The nanobody covered a face of its target, a condensation domain-containing protein, where short strands and their neighbouring loops met a helical stretch. The surface mixed positively charged arginines with patches of hydrophobic side chains. Nothing was assayed: all structures and effects on binding came from a model's predictions.

Target sequence: MNPTQYMYLGPNRPFGLPLVTRAIFRGDPEKTFPQLSALFEQHKELRTLFVPVAELATSRMLLTMQGTALHNAYAAIKSASAKARK

Starting nanobody: QVKLEESGGGLVQAGGSLRLSCAASGSTSSLYDMGWFRQAPGKEREFVADIIWSGGITYYADSVKGRFTIYRDNYKNTVYLQMNSLKPEDTAVYYCNAFSEEGLEEYWGQGTQVTVSS

Here is the predicted structure of the unmutated complex.
């Protein structure tokens, strides 16, 4: 069984991490960025922005639609990340 | 506002090669990335490849890695998908896709058919 591929759809450099939108991960992104374990607990919306590549066509459309979980997660992480940088 | 026009699809024998093109027009300075998806009959549209406009970082689905190459022409607002070692399972309509981070907008082309015969 191949590990699931995930694409990150959130804002660039969330909480200062060198993570950019569209980056692809094989399996858990926490293996590449261990800091994500704590960030996922602190900011639950961040995990929803790591989307299975098999669902990507639908998810990228939902990201652009106001009121969807993905759109709201993007906005929440962008706001939380900006506050954390002060 | 961005328009995407695909070209280059066609019929090719297994083991052959084909190059798809996608030309972007309009407000292209706002684009973050461009890429390709494909949809075979009776299946869901699936990710193929992506290129980040600034810096040219590329990403590939596992099913095409090593066989397909995405690249861009900086002067033409055009991305290409070079498809080598084609297999019948690569048969699909290929859609160009682009994303504008500033507007949080996705753009899709109308698709171009690729048919790989055995």
């Amino acid at each position: 069984m191949n590990p699931t591929q995930y694409m990150y759809l959130g804002p660039n450099r969330p909480f200062g991490l060198p993570l950019v939108t569209r980056a692809i991960f094989r399996g858990d992104p926490e293996k590449t960025f261990p800091q994500l374990s704590a960030l996922f607990e602190q900011h639950k919306e961040l995990r929803t922005l790591f989307v299975p590549v098999a669902e990507l066509a639908t998810s990228r459309m939902l990201l652009t639609m106001q009121g969807t979980a993905l759109h709201n997660a993007y906005a929440a992480i962008k706001s939380a990340s900006a506050k954390a940088r002060k | 506002q961005v328009k995407l026009e695909e070209s280059g699809g066609g019929l090719v024998q297994a083991g052959g090669s084909l190059r798809l093109s996608c030309a972007a027009s309009g407000s292209t300075s706002s684009l973050y990335d461009m890429g390709w998806f494909r949809q075979a009959p009776g299946k869901e549209r699936e990710f193929v490849a992506d290129i980040i406009w600034s810096g040219g970082i590329t990403y590939y689905a596992d099913s095409v890695k090593g066989r397909f190459t995405i690249y861009r022409d900086n002067y033409k607002n055009t991305v290409y998908l070079q498809m080598n070692s084609l297999k019948p399972e690569d048969t699909a309509v290929y859609y160009c896709n682009a994303f504008s981070e500033e507007g949080l907008e996705e753009y899709w082309g109308q698709g171009t058919q690729v048919t790989v015969s055995s």

Numbering ran sequentially along each chain, without an antibody scheme. Mutations were all in the binder, and each mutant was built on and compared with the best design so far, called the incumbent.

## Mutant 1

Asp33→Ser + Asp50→Glu altered CDR1 and CDR2. Asp33 had formed salt bridges with target Arg22 and Arg60, while Asp50 only grazed them. The pair was expected to raise affinity for the target, and both mutations were carried forward.

Ser33 hardly reached Arg22, but Glu50 gained a salt bridge with Arg60. The longer glutamate may have placed its charge better, although neither mutation was tested alone.

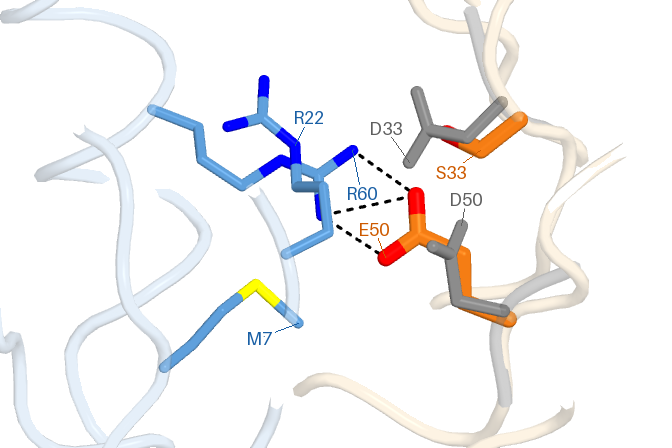
Asp33→Ser + Asp50→Glu beside target Arg22 and Arg60, with old side chains gray, new ones orange and target residues blue. Only one of the repeated predictions is pictured each time, with dashes for its possible hydrogen bonds; the discussion ignores those that don't recur across predictions.

## Mutant 2

Phe99→Leu + Leu104→Ile changed CDR3 residues that had rested against target Arg22 and Tyr74, respectively. With these in the binder, predicted affinity fell sharply, and mutant 1 remained the incumbent.

No reliable binding pose emerged. Both replacements were hydrophobic, which suggested that shape mattered too: leucine lacks a flat ring, and isoleucine branches closer to the backbone.

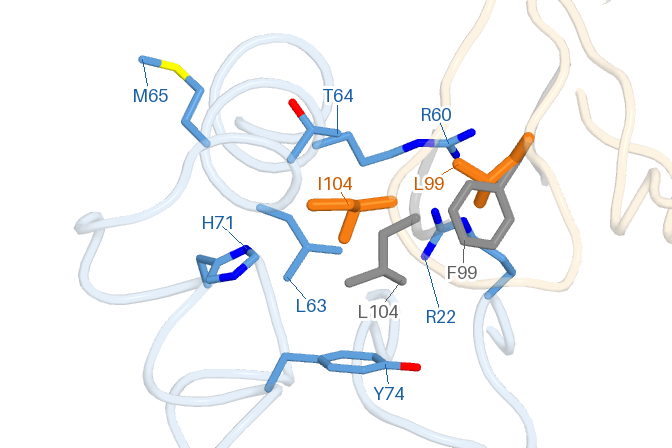
Phe99→Leu + Leu104→Ile overlaid on the earlier pose, near target Arg22 and Tyr74.

## Mutant 3

Glu50→Trp + Leu104→Tyr put aromatics in place of the salt bridge to target Arg60 and the leucine against target Tyr74. This mutant was predicted to bind far less avidly than the incumbent and was dropped.

Its placement on the target was uncertain. Lost charge pairing or crowding by the rings could have been responsible.

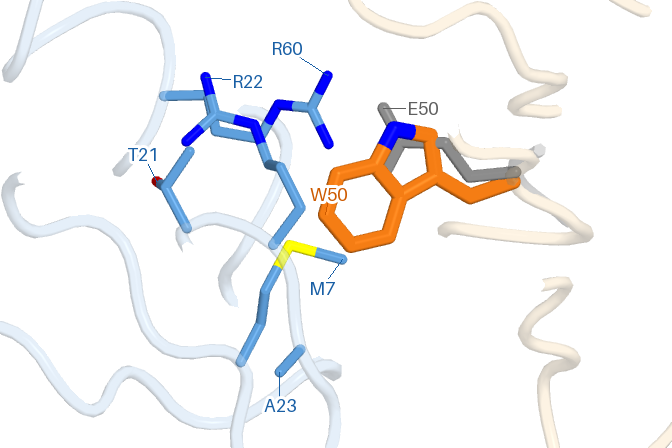
Glu50→Trp overlaid on the earlier pose, near target Arg22 and Arg60.

## Mutant 4

Tyr32→Arg + Phe99→Ser removed aromatics that had both packed against target Arg22. Tyr32, in CDR1, had also touched target Thr21 and hydrogen-bonded to its backbone. The changes likely made a much looser binder, and neither was kept.

Arg32 found no lasting contact. Ser99 hydrogen-bonded to target Arg22 and Arg60, and Arg22 also gained a hydrogen bond from binder Ser33 and a salt bridge from binder Glu50. These polar links apparently could not replace the rings' packing.

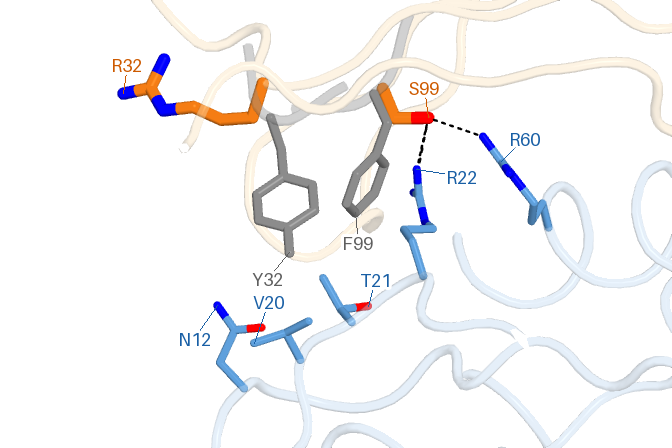
Phe99→Ser + Tyr32→Arg beside target Thr21, Arg22 and Arg60.

## Mutant 5

Phe99→Leu + Glu101→Val replaced the ring against target Arg22 and a CDR3 glutamate that had hydrogen-bonded to target Asn12. The computed verdict was strongly destabilizing for binding, so the incumbent stayed.

The model could not settle on a pose. Valine's side chain cannot hydrogen-bond, but the loss of the ring, shared with mutant 2, was also a plausible cause.

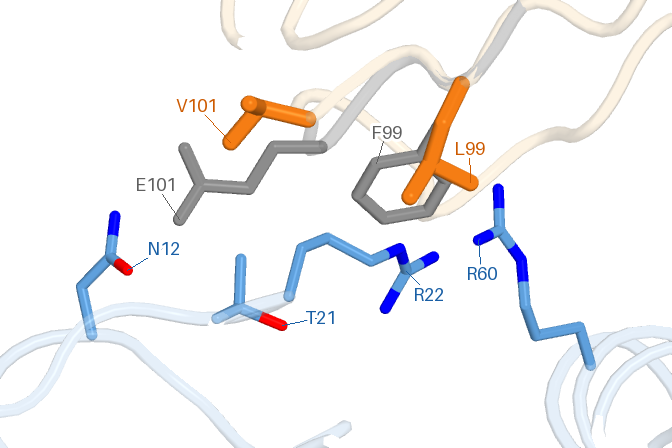
Phe99→Leu + Glu101→Val overlaid on the earlier pose, near target Asn12 and Arg22.

## Mutant 6

Glu50→Lys + Leu104→Gly reversed the charge paired with target Arg60 and deleted the side chain touching target Tyr74. The combination was expected to lower affinity greatly and was discarded.

There was no dependable complex to inspect. Lysine may have repelled the arginine, while glycine would have offered the tyrosine little to pack against.

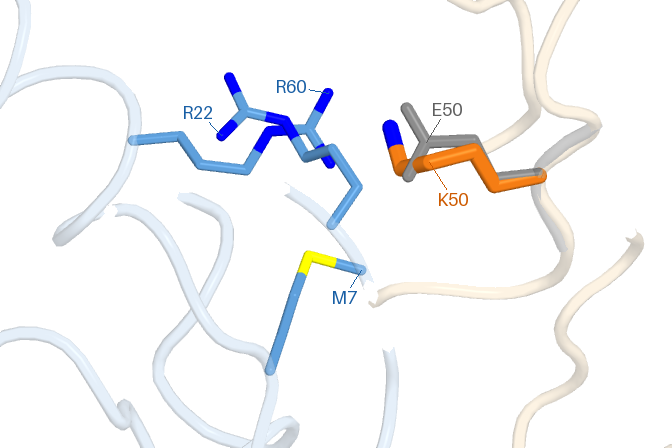
Glu50→Lys overlaid on the earlier pose, near target Arg22 and Arg60.

## Mutant 7

Tyr32→Asn + Phe99→Trp shrank the residue contacting target Thr21 and Arg22 and enlarged the other ring against Arg22. When both went into the binder, modelled affinity dropped steeply, and neither was retained.

Trp99 still lay against Arg22, and binder Glu101 picked up packing on target Tyr74, but Asn32 had no consistent partner. The missing tyrosine contacts seemed the likelier explanation, though tryptophan's bulk could have contributed.

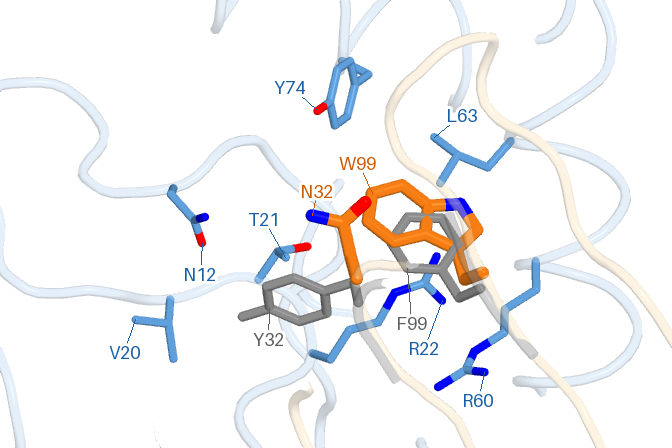
Phe99→Trp + Tyr32→Asn beside target Thr21, Arg22 and Tyr74.

## Mutant 8

Ser33→Arg + Asn97→Ser changed a serine that had only brushed target Arg22 and a CDR3 asparagine hydrogen-bonded to target Arg60. The mutant was predicted to bind much less avidly than the incumbent and was set aside.

Its pose was unresolved. The added positive charge probably suited the target's arginines poorly, and Ser97 may have been too short to reach Arg60.

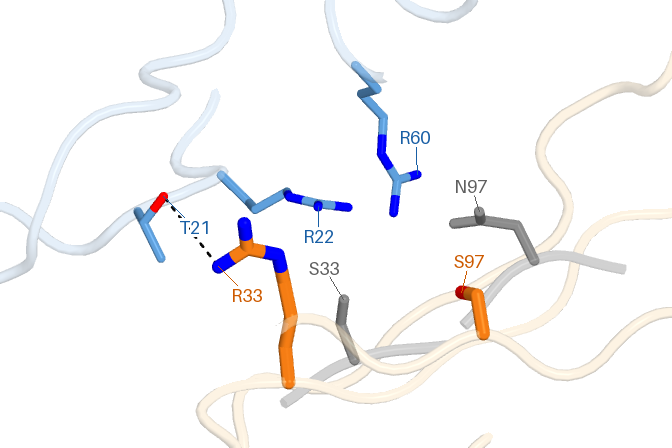
Ser33→Arg + Asn97→Ser near target Arg22 and Arg60.

## Mutant 9

Leu104→Val + Glu106→Asp shortened two CDR3 side chains. Leu104 had touched target Tyr74; Glu106 had formed salt bridges with target Arg22 and Arg60 and packed against Arg60 and Thr64. The pair likely made a far looser binder than the incumbent and went no further.

Val104 packed against target Leu63 as well as Tyr74. Asp106 kept the Arg60 salt bridge and the Thr64 contact, but lost the Arg22 bridge and the packing on Arg60. Glutamate's extra carbon may have been needed to span both arginines.

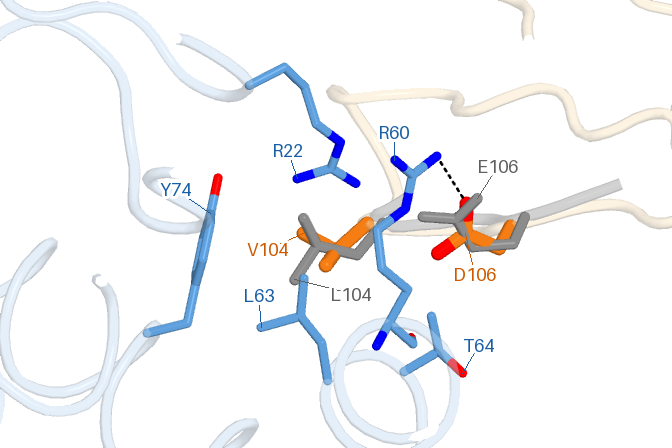
Glu106→Asp + Leu104→Val beside target Arg22, Arg60, Leu63, Thr64 and Tyr74.

## Mutant 10

Tyr32→Pro + Leu104→Tyr replaced the residues contacting target Thr21 and Arg22 in one case and target Tyr74 in the other. The prediction classed this variant as severely destabilizing for binding, leaving the incumbent in place.

No trustworthy pose was found. Proline lacked the tyrosine's ring and hydroxyl and may have distorted CDR1, while Tyr104 may have been too bulky.

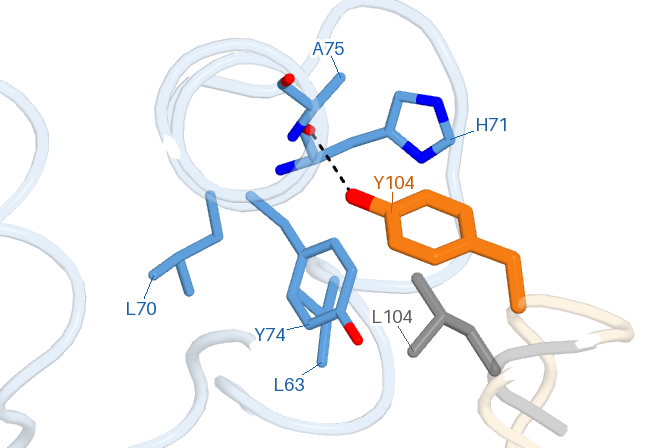
Leu104→Tyr near target Leu63, His71 and Tyr74.

## Mutant 11

Asn97→Tyr + Phe99→Leu altered the hydrogen-bonding partner of target Arg60 and the ring against target Arg22. Together they were expected to cut affinity substantially, and they were not adopted.

The binder's position was again uncertain. Tyrosine may have crowded Arg60, and leucine may have covered Arg22 less well than a flat ring.

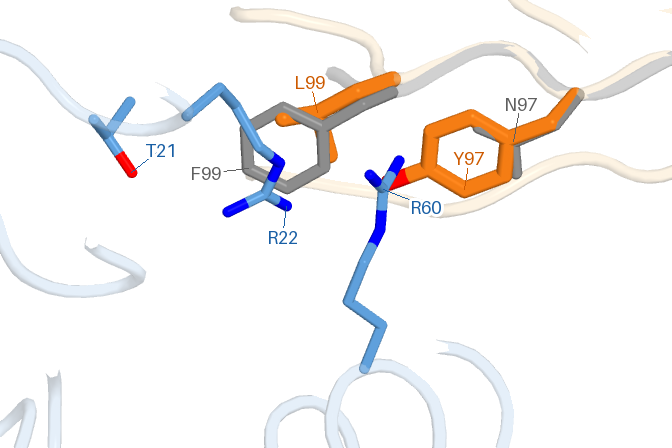
Phe99→Leu + Asn97→Tyr overlaid on the earlier pose, near target Arg22 and Arg60.

## Mutant 12

Glu50→Trp + Glu106→Tyr removed two acids, both salt-bridged to target Arg60 and the latter also to target Arg22. With these mutations, predicted affinity fell, and the incumbent held.

The binder took up a different pose. Trp50 lay against target Arg13, Pro18 and Val20, while Tyr106 hydrogen-bonded to the backbone of target Pro18 and Val20 and packed against target Phe25 and Phe33. The acids had probably helped set the original orientation.

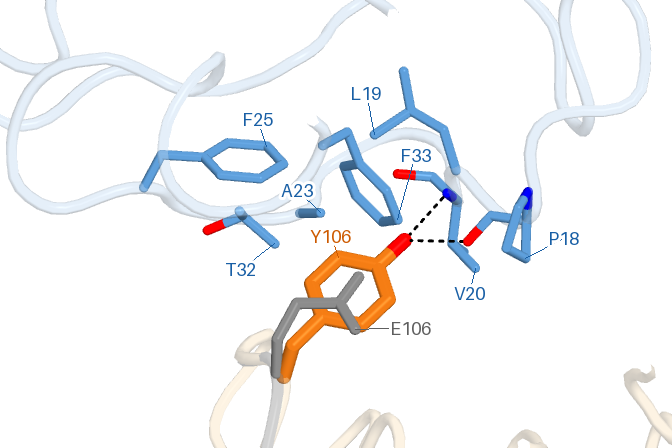
Glu106→Tyr near target Pro18, Val20, Phe25 and Phe33, with the old binder overlaid on the new pose.

## Mutant 13

Glu50→Tyr + Tyr59→Leu changed CDR2, where Glu50 had paired with target Arg60 and Tyr59 had lain across target Arg22, Ala23 and Ile24. This mutant was predicted to bind far less avidly than the incumbent and was rejected.

The model gave no firm pose. Losing the acid at position 50 was a plausible cause, but its effect could not be separated from that of Leu59.

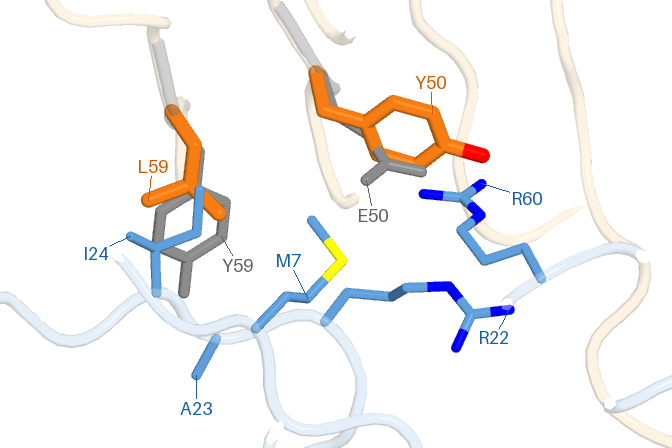
Tyr59→Leu + Glu50→Tyr overlaid on the earlier pose, near target Arg22, Ile24 and Arg60.

## Mutant 14

Phe99→Arg + Leu104→Ser made polar the residues that had packed against target Arg22 and Tyr74. The result was likely a much looser binder, so neither mutation was kept.

No convincing complex formed in the model. Arg99 would have brought like charge close to Arg22, and serine offered little hydrophobic surface.

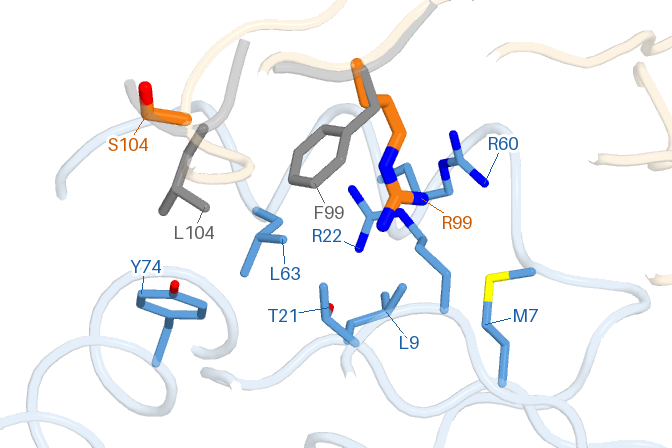
Leu104→Ser + Phe99→Arg overlaid on the earlier pose, near target Arg22, Arg60 and Tyr74.

## Mutant 15

Asn97→Lys + Leu104→Trp enlarged the residues that had hydrogen-bonded to target Arg60 and touched target Tyr74. The modelled verdict was heavily destabilizing for binding, and mutant 1 stayed the incumbent.

The pose remained undetermined. Repulsion between lysine and Arg60, or a poor fit for tryptophan, could have explained the result.

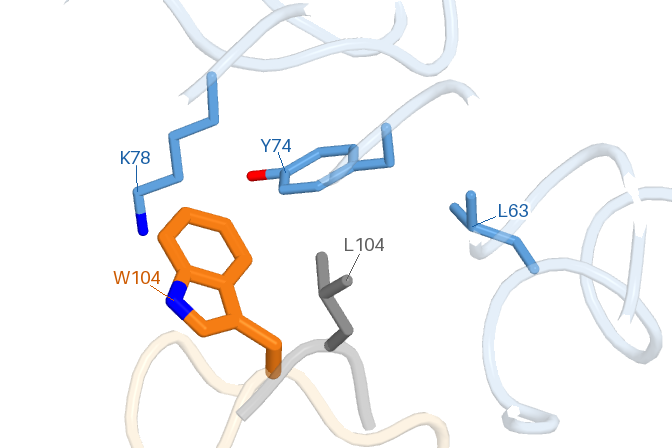
Leu104→Trp overlaid on the earlier pose, near target Leu63, Tyr74 and Lys78.

## Mutant 16

Tyr59→Gly + Ser100→Asn removed the ring lying on target Arg22, Ala23 and Ile24 and changed a CDR3 serine with no persistent target contact. The pair was expected to raise affinity, and this mutant became the incumbent.

Gly59 only skimmed Ile24, and Asn100 had no stable partner, so their contacts did not explain the gain. Binder Glu50 now also packed against Arg22, perhaps because the side chains had room to rearrange.

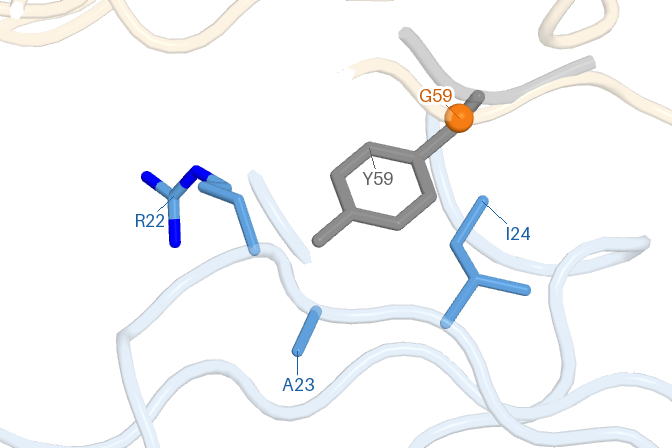
Tyr59→Gly beside target Arg22, Ala23 and Ile24.

## Mutant 17

Glu50→Asp + Gly59→Tyr restored two starting residues. Glu50 had packed against target Arg22 and paired with target Arg60, while Gly59 had just reached target Ile24. With both reversions, computed affinity fell, and mutant 16 remained the incumbent.

Tyr59 regained its contacts with target Arg22, Ala23 and Ile24. Asp50 held the Arg60 salt bridge but lost the Arg22 packing. Its shorter reach or the ring's return may have been the cause.

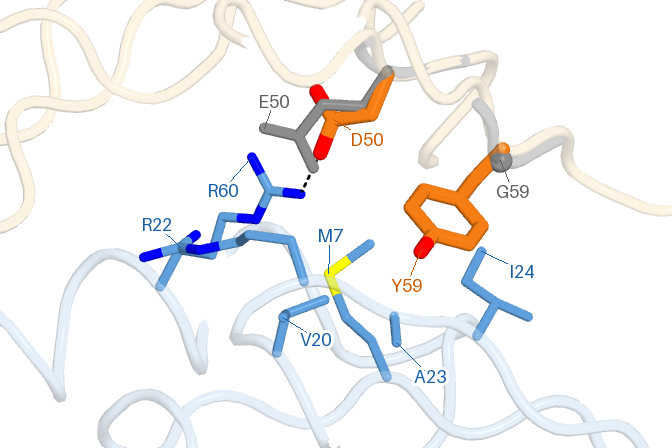
Glu50→Asp + Gly59→Tyr beside target Arg22, Ala23, Ile24 and Arg60.

## Mutant 18

Glu50→Asp + Glu101→Leu shortened the acid contacting target Arg22 and Arg60 and replaced one that had only grazed target Asn12, Thr21 and Tyr74. The mutant was predicted to bind much less avidly than the incumbent and was not kept.

It yielded no reliable pose. Asp50 had been compatible with the pose in mutant 17, which cast suspicion on Leu101, perhaps through lost negative charge, but did not isolate it.

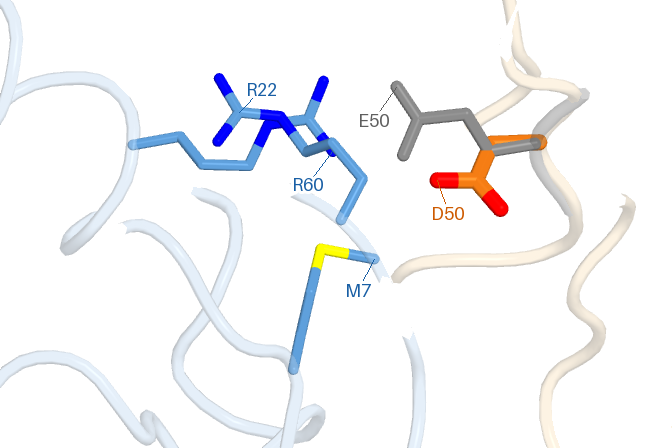
Glu50→Asp overlaid on the earlier pose, near target Met7, Arg22 and Arg60.

## The resulting design

Mutant 16 was the best overall, carrying Asp33→Ser + Asp50→Glu + Tyr59→Gly + Ser100→Asn. It was predicted to bind far better than the starting nanobody, with a confidently modelled interface.

Final nanobody: QVKLEESGGGLVQAGGSLRLSCAASGSTSSLYSMGWFRQAPGKEREFVAEIIWSGGITGYADSVKGRFTIYRDNYKNTVYLQMNSLKPEDTAVYYCNAFNEEGLEEYWGQGTQVTVSS

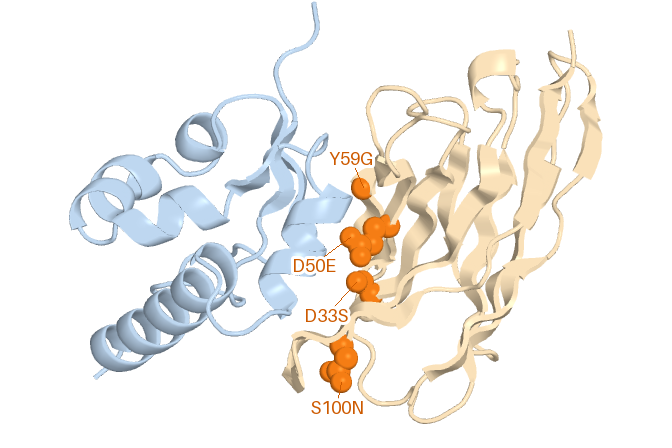
The final complex, with the target pale blue, the binder pale orange and side chains differing from the start as orange spheres.

## What the predictions favored

The interface centred on target Arg22 and Arg60. The predictions favored long acids at binder positions 50 and 106, with Glu50 pairing with Arg60 and Glu106 with both. Binder Asn97 added a hydrogen bond to Arg60. The aromatic binder residues Tyr32 and Phe99 packed against Arg22, and Tyr32 also hydrogen-bonded to target Asn12 and the Thr21 backbone. Against target Tyr74, the favored residue was the medium-sized, hydrophobic Leu104.

The binder's framework supplied the rest, although it was never varied. Phe37 and Phe47 covered a largely hydrophobic patch including target Met7, Ile24, Val53, Leu56 and Ala57, and Arg45 also touched Ala57. Binder Tyr60 and Asp62 hydrogen-bonded to target Gln5, and Asp62 paired with target Arg26.

Small residues were accommodated at binder positions 33 and 59. The predictions argued against adding positive charge near the arginines, removing or shortening the acids, replacing Tyr32, Asn97 or Phe99, reshaping Leu104 and making position 101 hydrophobic. Because every mutant carried two mutations, each single-position preference remained an inference.